# Editing an antibody against a bacterial DUF2185 domain-containing protein

Target sequence: MADFDKHSHTPAFVCPHVFREERPVKLVSHADGDWQFLCGEIDHFEDGHVVGLAHLLERDPGLLVLADLATGWEAERDGVGATWRRLPCAPND

Starting antibody Fv, numbered sequentially along each chain: VH: EVQLVQSGAEVKKPGESLKISCRGSGYKFRSSMVGWVRQMPGKGLEWMGIIIVLSSNARYSPSFQGQVTISADKSINTAYLQWSSLKASDTAMYYCARVKQDYSRRAKILDYWGQGTLVTVSS VL: DIQMTQSPSSLSASVGDRVTITCRASQSVSNNLNWYQQKPGKTPKLLIYAASRLRSGVPSRFSGSGSGTDFTLTISSLQPEDFATYYCQQFNSYALSSFGQGTKVEIK

Predicted structure:
Amino acid sequence: MADFDKHSHTPAFVCPHVFREERPVKLVSHADGDWQFLCGEIDHFEDGHVVGLAHLLERDPGLLVLADLATGWEAERDGVGATWRRLPCAPND
Amino acid sequence: EVQLVQSGAEVKKPGESLKISCRGSGYKFRSSMVGWVRQMPGKGLEWMGIIIVLSSNARYSPSFQGQVTISADKSINTAYLQWSSLKASDTAMYYCARVKQDYSRRAKILDYWGQGTLVTVSS
Amino acid sequence: DIQMTQSPSSLSASVGDRVTITCRASQSVSNNLNWYQQKPGKTPKLLIYAASRLRSGVPSRFSGSGSGTDFTLTISSLQPEDFATYYCQQFNSYALSSFGQGTKVEIK
Repeated sequence: MADFDKHSHTPAFVCPHVFREERPVKLVSHADGDWQFLCGEIDHFEDGHVVGLAHLLERDPGLLVLADLATGWEAERDGVGATWRRLPCAPND
Repeated sequence: EVQLVQSGAEVKKPGESLKISCRGSGYKFRSSMVGWVRQMPGKGLEWMGIIIVLSSNARYSPSFQGQVTISADKSINTAYLQWSSLKASDTAMYYCARVKQDYSRRAKILDYWGQGTLVTVSS
Repeated sequence: DIQMTQSPSSLSASVGDRVTITCRASQSVSNNLNWYQQKPGKTPKLLIYAASRLRSGVPSRFSGSGSGTDFTLTISSLQPEDFATYYCQQFNSYALSSFGQGTKVEIK
């Protein structure tokens, strides 16, 4: 929560497609205190990357509406400009 | 809720073909990866392989390469494990599991498991 | 091709005991090591990932440590529900993942 501030050096973990700016962020996960910004599709075997959160917010200010996304939650949208749908991260069985 | 539901138990004879299924629900199955794990009676867990559902790109553990086929039908949220010719040594419990990548820790985990499909191959 | 050697293969312990299970990889897997619990007749359950991170909802008596080739799962005070078989898994690559042989924890 507090680490989502655009002045923070909070690490933002990104999938390869977001890192390379090939796809927009469509899935955001806040789990275990960490923030992941993902394209929402998996179609290759490749590890992700880390970037500064401020860097992502400059490119997509629409992510700021998720500043109150609590740990244990994720958010998903159909595309840039679409409404975010919030849901709990998948629980342990 | 996230669920993986597998097809029911199978009793087969050597030489027969078999295709077992794993249907996912409660998440975007088509944008996910599914792994397969074998457990022979009284034995431990063995990694068989993985599929990226969206692209149908499958990779196999060396022990299972050429022995089974892993496939998926993203239109019905289902992954498959199949044999063209079963052997008695294929008798085992077979699990599917969701493979999740946690980019923040560069971790790959099996966080949700199907209930298992018992395959018995005997004459 | 990474072999995971888990020890001991079984152990007997009493409620309240400290239990330690080890897992050794034939080559470095960095911190790409998970621990699973499997009770008889049940599906495996993820306990620990990335060597030391507890899955949400896992009791704090479970802890993991290690990196590279040597890893340890510790149960600080064994509870009745902890009698199970435990597996380590290296998941350094998608195709070449492998499990340890398992450690059965039985009531003394």

All structures and outcomes here are computed rather than measured, and real binding may differ.

## 1. Heavy 104 and light 94

Changing heavy serine 104 to phenylalanine and light tyrosine 94 to isoleucine is predicted to reduce affinity relative to the starting design, our first reference. There, heavy Ser104 in CDR-H3 lies against target Phe13 and Asp34, and light Tyr94 in CDR-L3 meets target Phe45. The candidate has no reliable modelled pose, so crowding by the new ring is only a possibility.

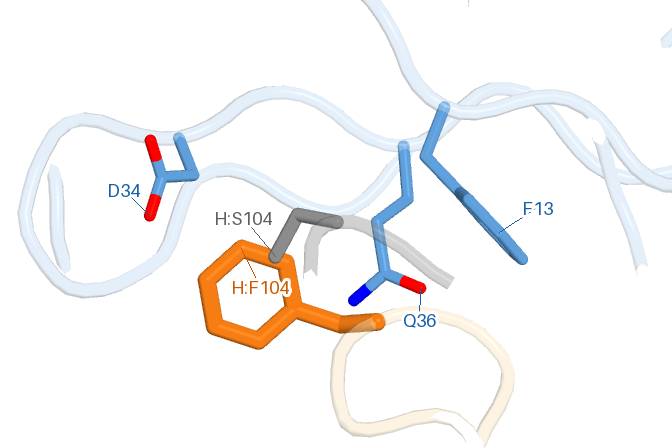
Heavy serine 104 to phenylalanine near target Phe13, Asp34 and Gln36, with the old side chain gray, the new one orange and the target blue. Only one of the repeated predictions is pictured each time, with dashes for its possible hydrogen bonds; only those that persist from model to model count as bonds in the text.

## 2. Heavy 106 and light 55

With heavy arginine 106 to serine and light arginine 55 to lysine, the predicted hold on the target is essentially unchanged. Heavy Arg106 only grazes target Gly48, and serine makes no lasting contact. In CDR-L2, light Lys55 stays against target Asn92 without arginine's hydrogen bond. Neither arginine seems essential here, and the reference stands.

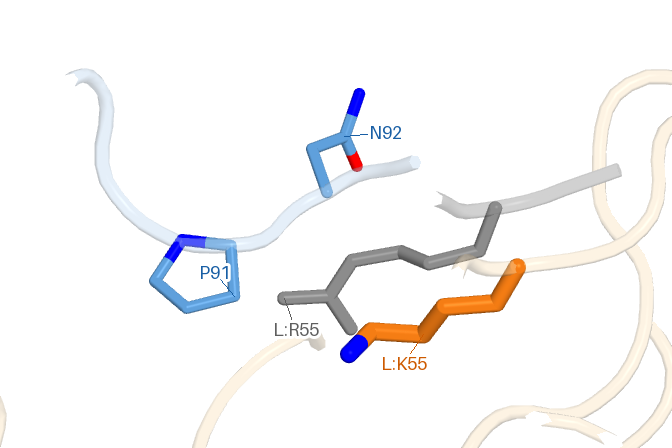
Light arginine 55 to lysine beside target Pro91 and Asn92.

## 3. Heavy 105 and light 94

Once heavy arginine 105 to lysine and light tyrosine 94 to asparagine are introduced, the modelled interaction strengthens. Heavy Lys105 keeps the salt bridge to target Asp34, while light Asn94 gives up tyrosine's contact with target Phe45.

Nearby, CDR-H1 settles differently. Heavy Ser31 trades hydrogen bonds to target Gly40 and the Glu41 side chain for bonds to the Glu41 and Asp43 backbone, and heavy Met33 shifts from target Ile42 to Asp43. This may explain the gain, though neither edit alone can be credited. The candidate becomes the reference.

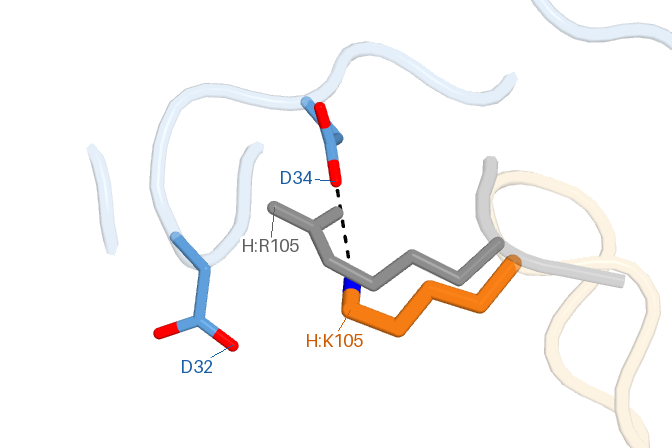
Heavy arginine 105 to lysine near target Asp32 and Asp34.

## 4. Heavy 54, light 55 and light 56

With heavy leucine 54 to isoleucine, light arginine 55 to tyrosine and light serine 56 to arginine, the candidate likely ranks below the reference as a binder. In CDR-H2, heavy position 54 moves from target Ile42 to Asp43, a poorer match for a hydrocarbon. Light Tyr55 sits closer against target Asn92, while light position 56 leaves Asn92 to touch Pro91 and hydrogen-bond to the Ala90 backbone. Heavy Ser31 loses its recently gained backbone bonds, which may outweigh these additions.

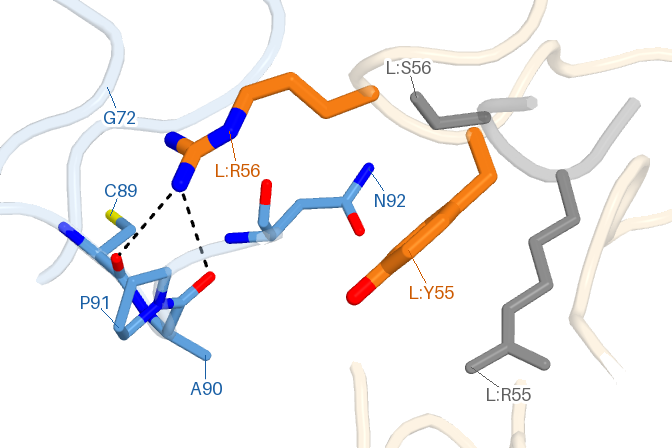
Light serine 56 to arginine and arginine 55 to tyrosine near target Ala90, Pro91 and Asn92.

## 5. Heavy 101

Changing heavy glutamine 101 to asparagine is predicted to enhance affinity. Glutamine hydrogen-bonds to the backbone of target Glu46. Asparagine instead rests against target Asp43, bonding to it and to the His44 backbone, and heavy Tyr103 also gains a bond to Asp43. The shorter amide apparently suits this loop's polar groups better. The edit is carried forward.

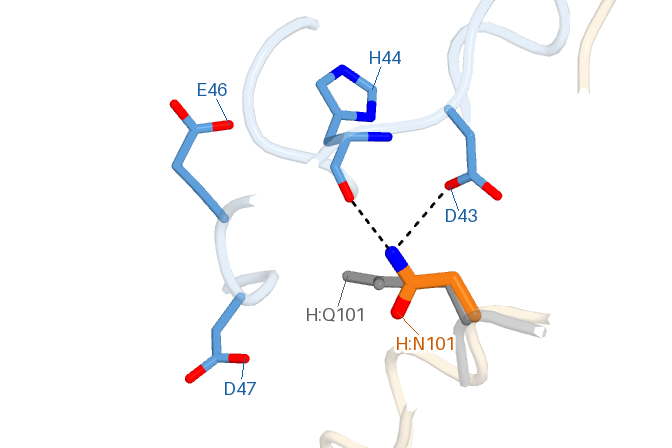
Heavy glutamine 101 to asparagine near target Asp43, His44 and Glu46.

## 6. Heavy 59, 102 and 108

With heavy arginine 59 to methionine, aspartate 102 to leucine and lysine 108 to leucine, the predicted hold loosens greatly. In the reference, heavy Arg59 and Lys108 flank target Phe45, Lys108 also bonds to its backbone, and heavy Asp102 bonds to target Gln36. The replacements cannot make those hydrogen bonds, a plausible cost, but the pose is too uncertain to assign blame.

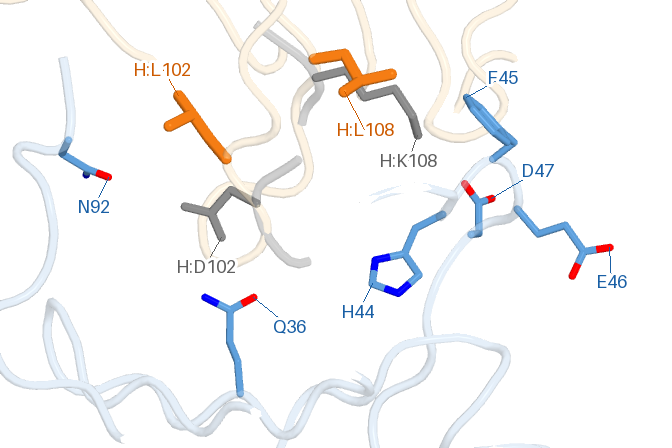
Heavy lysine 108 to leucine and aspartate 102 to leucine near target Gln36 and Phe45.

## 7. Heavy 57 and light 32

Once heavy asparagine 57 to aspartate and light asparagine 32 to arginine are introduced, the computed interaction strengthens. Heavy position 57 touches target Phe45 either way. Light position 32 in CDR-L1, previously without a stable contact, now forms a salt bridge with target Asp47, although heavy Lys28 loses its bridge to target Glu76. A long cation reaching an acidic loop is the likelier explanation, but it is not tested alone. Both edits join the reference.

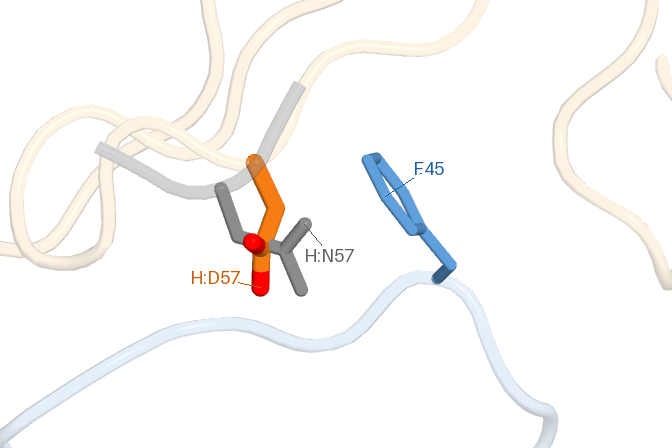
Heavy asparagine 57 to aspartate beside target Phe45.

## 8. Heavy 59 and 108

With heavy arginine 59 to methionine and lysine 108 to tyrosine, the candidate likely ranks far below the reference. Both original residues contact target Phe45, and heavy Lys108 bonds to its backbone. No trustworthy pose emerges. Heavy Asp102 is intact this time, so disturbing these Phe45 neighbours seems costly enough without changing it.

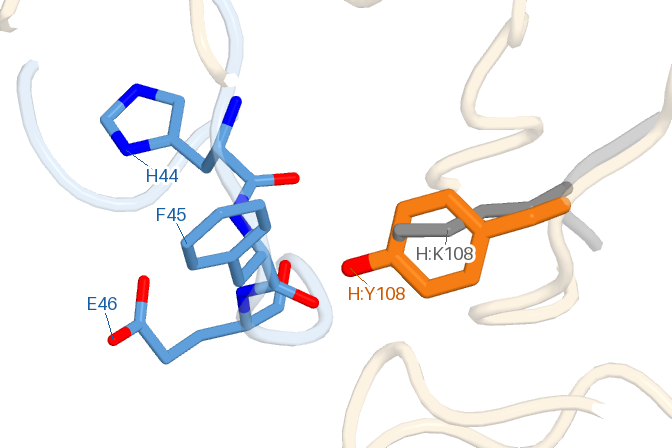
Heavy lysine 108 to tyrosine, laid onto the earlier design's pose, near target His44, Phe45 and Glu46.

## 9. Heavy 104 and light 55

Changing heavy serine 104 to arginine and light arginine 55 to tyrosine is predicted to reduce affinity sharply. Like serine, heavy Arg104 touches target Phe13, Asp34 and Gln36, and it adds salt bridges to Asp32 and Asp34 and a bond to the Ala31 backbone. Light Tyr55 gains a bond to target Asn92. However, heavy Asp102 and Tyr103 both lose their hydrogen bonds to target Gln36. The bulky arginine may win its contacts by displacing its own loop.

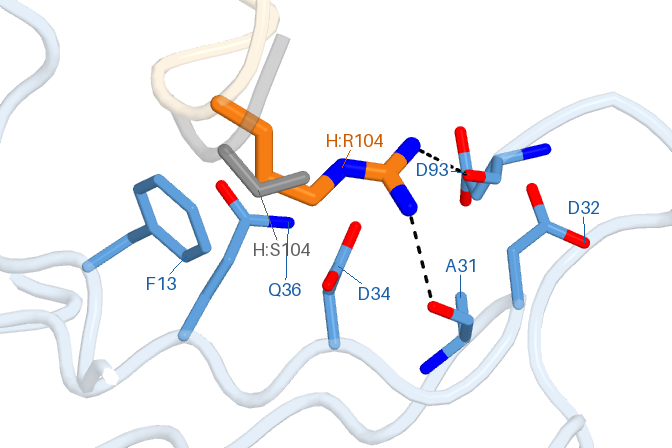
Heavy serine 104 to arginine near target Phe13, Asp32, Asp34 and Gln36.

## 10. Heavy 31 and 57

With heavy serine 31 to tyrosine and aspartate 57 to tryptophan, the modelled hold loosens greatly. Heavy Tyr31 touches target Glu41 and Ile42 but loses serine's bond to the Glu41 backbone. Heavy Trp57 still meets target Phe45, while heavy Arg59 loses that contact, heavy Ile52 leaves target His44, and heavy Asn101 stops bonding to target Asp43. Despite new contacts elsewhere, the large rings seem to disturb a close fit.

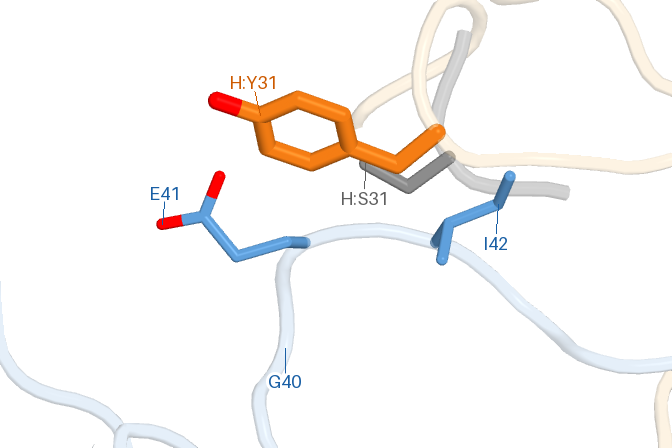
Heavy serine 31 to tyrosine near target Gly40, Glu41 and Ile42.

## 11. Heavy 54, heavy 106 and light 96

Once heavy leucine 54 to phenylalanine, heavy arginine 106 to asparagine and light leucine 96 to serine are introduced, the predicted interaction strengthens. Heavy Phe54 offers target Ile42 a broader nonpolar face. Heavy Asn106 stays against target Asp47, exchanging arginine's salt bridge there for a bond to the Gly48 backbone; light Arg32 still supplies a countercharge. Light position 96 has no stable target contact in either form. The edits' separate shares are unknown, and all enter the reference.

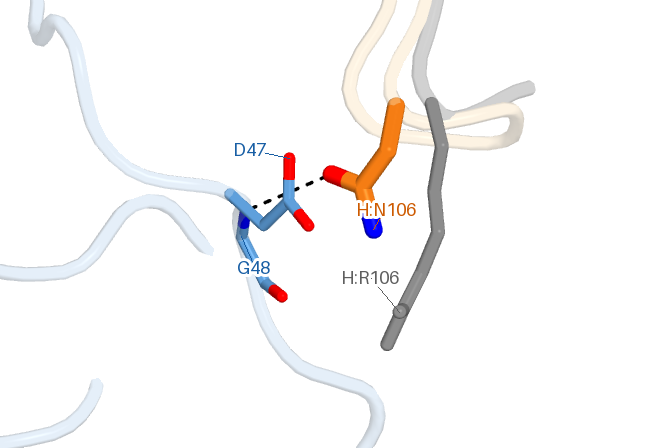
Heavy arginine 106 to asparagine beside target Asp47 and Gly48.

## 12. Heavy 103

With heavy tyrosine 103 to arginine, the candidate likely ranks far below the reference. Tyrosine nestles against target Cys15, Leu38 and Gly48, hydrogen-bonds to Asp43 and His44, and bonds through its backbone to Gln36. Arginine retains only the Leu38 contact and finds a salt bridge to target Glu74, while heavy Asp102 also loses target Gln36. A flexible cation appears a poor substitute for a ring that both fills this site and anchors a hydroxyl.

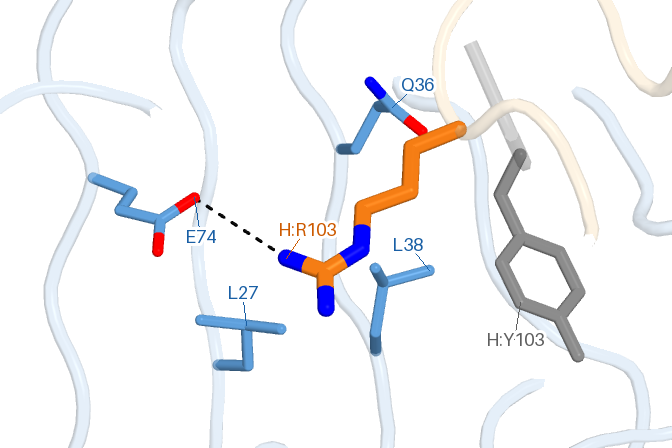
Heavy tyrosine 103 to arginine, with the old binder laid onto the new pose, near target Gln36, Leu38 and Glu74.

## 13. Heavy 31 and 103

Changing heavy serine 31 to proline and tyrosine 103 to methionine is predicted to reduce affinity greatly. Heavy Pro31 touches target Ile42 and Asp43 without serine's bonds to the Gly40, Glu41 and Asp43 backbone. Heavy Met103 meets target Cys15, Pro16, His44 and Gly48 and keeps the backbone bond to Gln36, but cannot reproduce tyrosine's bonds to Asp43 and His44. Heavy Asn101 also leaves target Asp43. Nonpolar contact seemingly cannot replace this polar network.

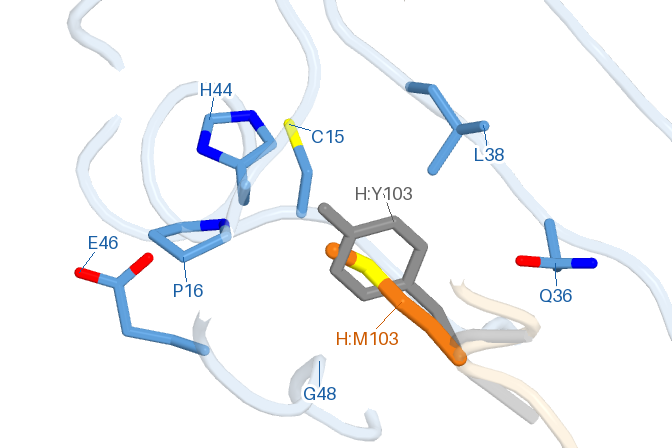
Heavy tyrosine 103 to methionine near target Cys15, Pro16, His44 and Gly48.

## 14. Heavy 50, 54 and 102

With heavy isoleucine 50 to tryptophan, phenylalanine 54 to valine and aspartate 102 to glutamate, the computed hold loosens greatly. Heavy Trp50 still meets target Phe45, and the smaller heavy Val54 still meets target Ile42. Heavy Glu102 only brushes target Gln36, losing aspartate's hydrogen bond, and heavy Ser31 loses contacts with target Gly40 and Glu41. Side-chain size may matter even where chemistry is conserved, though these edits cannot be separated.

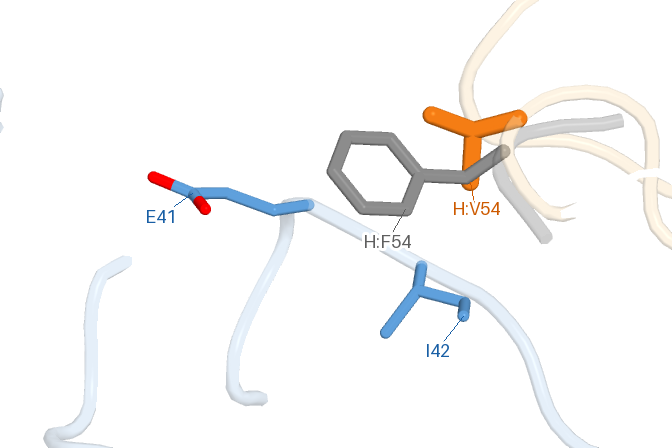
Heavy phenylalanine 54 to valine beside target Glu41 and Ile42.

## 15. Heavy 112

Once heavy tyrosine 112 to phenylalanine is introduced, the predicted interaction persists essentially unaltered. At the end of CDR-H3, tyrosine bonds to target Asp93 and the Pro91 backbone, whereas phenylalanine merely skims them. Bonds to this possibly mobile target tail appear to be worth little. The reference keeps tyrosine.

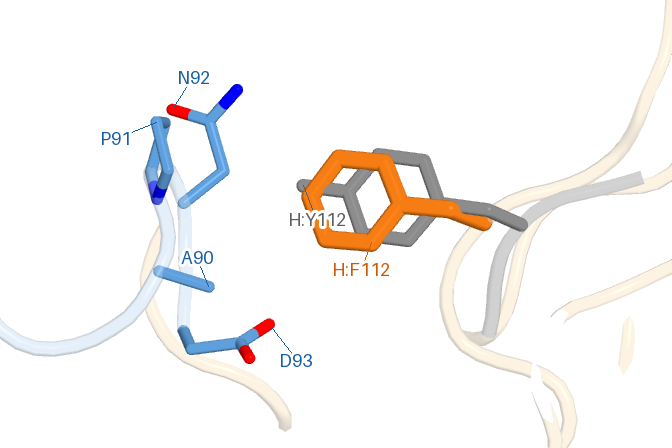
Heavy tyrosine 112 to phenylalanine near target Pro91 and Asp93.

## 16. Heavy 54 and 104

With heavy phenylalanine 54 to leucine and serine 104 to arginine, the candidate likely ranks far below the reference. Heavy Leu54 no longer holds target Ile42. Heavy Arg104 keeps serine's neighbours and again reaches target Ala31 and Asp32, while heavy Ser31 loses its bonds to the target Gly40 and Glu41 backbone. Earlier references tolerate Leu54, so suspicion falls on Arg104, shared with candidate 9.

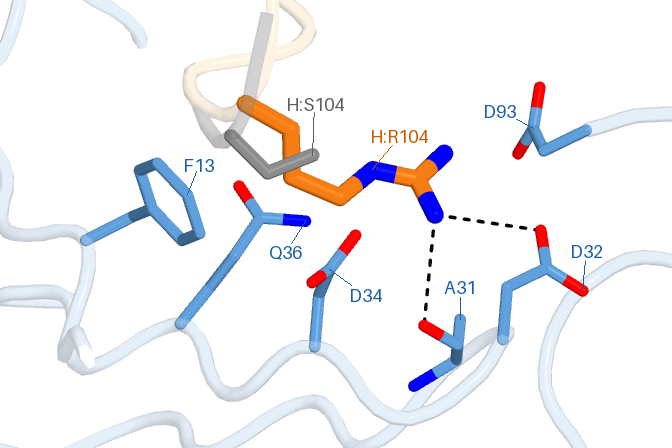
Heavy serine 104 to arginine near target Phe13, Ala31, Asp32 and Asp34.

## 17. Heavy 112 and light 32

Changing heavy tyrosine 112 to asparagine and light arginine 32 to glycine is predicted to reduce affinity. Heavy Asn112 loses contact with target Pro91 and Asp93, and light Gly32 cannot bridge to target Asp47. Since candidate 15 tolerates losing tyrosine's hydrogen bonds, the missing salt bridge is the stronger suspect, although the missing ring may also matter.

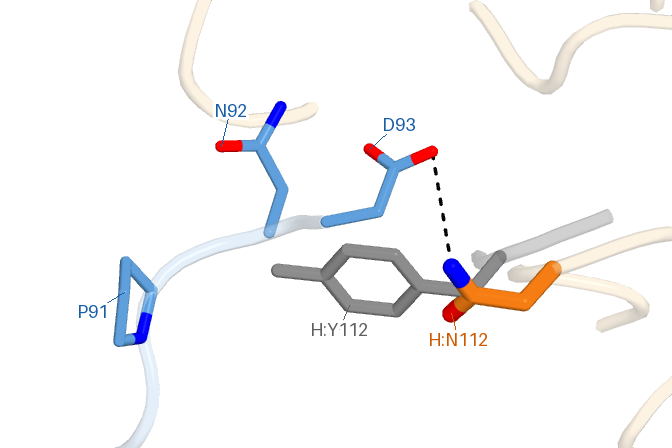
Heavy tyrosine 112 to asparagine near target Pro91, Asn92 and Asp93.

## 18. Heavy 108

With heavy lysine 108 to leucine, the modelled hold loosens. Leucine touches target Phe45 but cannot bond to its backbone. Heavy Ile50 and Asp57 also lose Phe45, and heavy Asn101 trades its bond to target Asp43 for one to the Glu46 backbone. Lysine's amine thus seems to position the target loop for other residues, consistent with candidates 6 and 8.

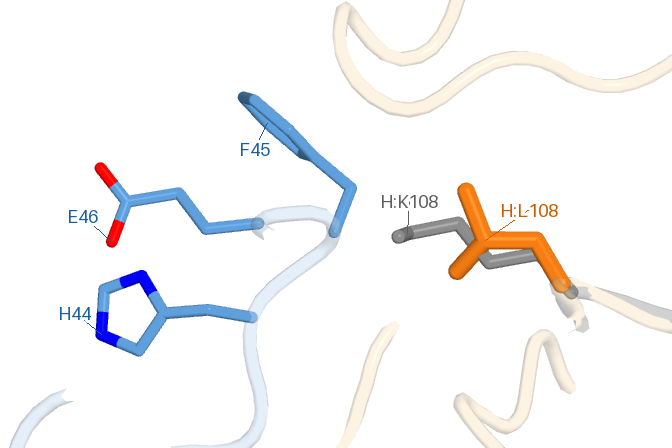
Heavy lysine 108 to leucine near target His44, Phe45 and Glu46.

## What this target wants from a binder

Candidate 11 is the best design, predicted to bind far better than the start, with a confidently modelled interface. It carries heavy Phe54, Asp57, Asn101, Lys105 and Asn106, and light Arg32, Asn94 and Ser96.

Final sequence: VH: EVQLVQSGAEVKKPGESLKISCRGSGYKFRSSMVGWVRQMPGKGLEWMGIIIVFSSDARYSPSFQGQVTISADKSINTAYLQWSSLKASDTAMYYCARVKNDYSKNAKILDYWGQGTLVTVSS VL: DIQMTQSPSSLSASVGDRVTITCRASQSVSNRLNWYQQKPGKTPKLLIYAASRLRSGVPSRFSGSGSGTDFTLTISSLQPEDFATYYCQQFNSNASSSFGQGTKVEIK

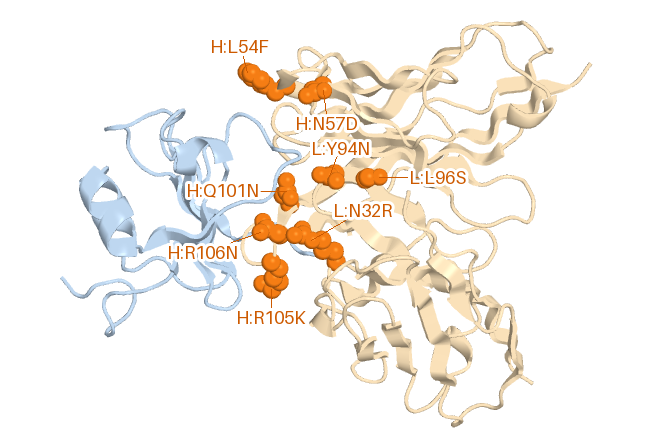
The final complex, with the target pale blue, the binder pale orange and side chains that differ from the start as orange spheres.

The predictions favor a close fit to the target loop from Gly40 to Gly48. Heavy Tyr103 supplies a ring and hydroxyl, while heavy Ser31, Asn101 and Asn106 offer short hydrogen-bonding side chains. Heavy Met33, Ile50, Ile52, Asp57 and Arg59 surround target Phe45, with heavy Lys108 securing its backbone, and heavy Phe54 covers target Ile42.

At the target's strands, they favor heavy Asp102 for Gln36 and a small residue at heavy 104. Positive charge suits particular sites: heavy Lys105 for target Asp34, light Arg32 for Asp47 and light Arg53 for Asp32. Hydrogen bonds to the target's tail appear more dispensable.

The predictions argue against arginine at heavy 103 or 104, large rings added at heavy 31, 50 or 57, and nonpolar replacements for the central hydrogen-bond donors, though many of these appear only in combination. A new salt bridge seems to help only when the surrounding fit survives.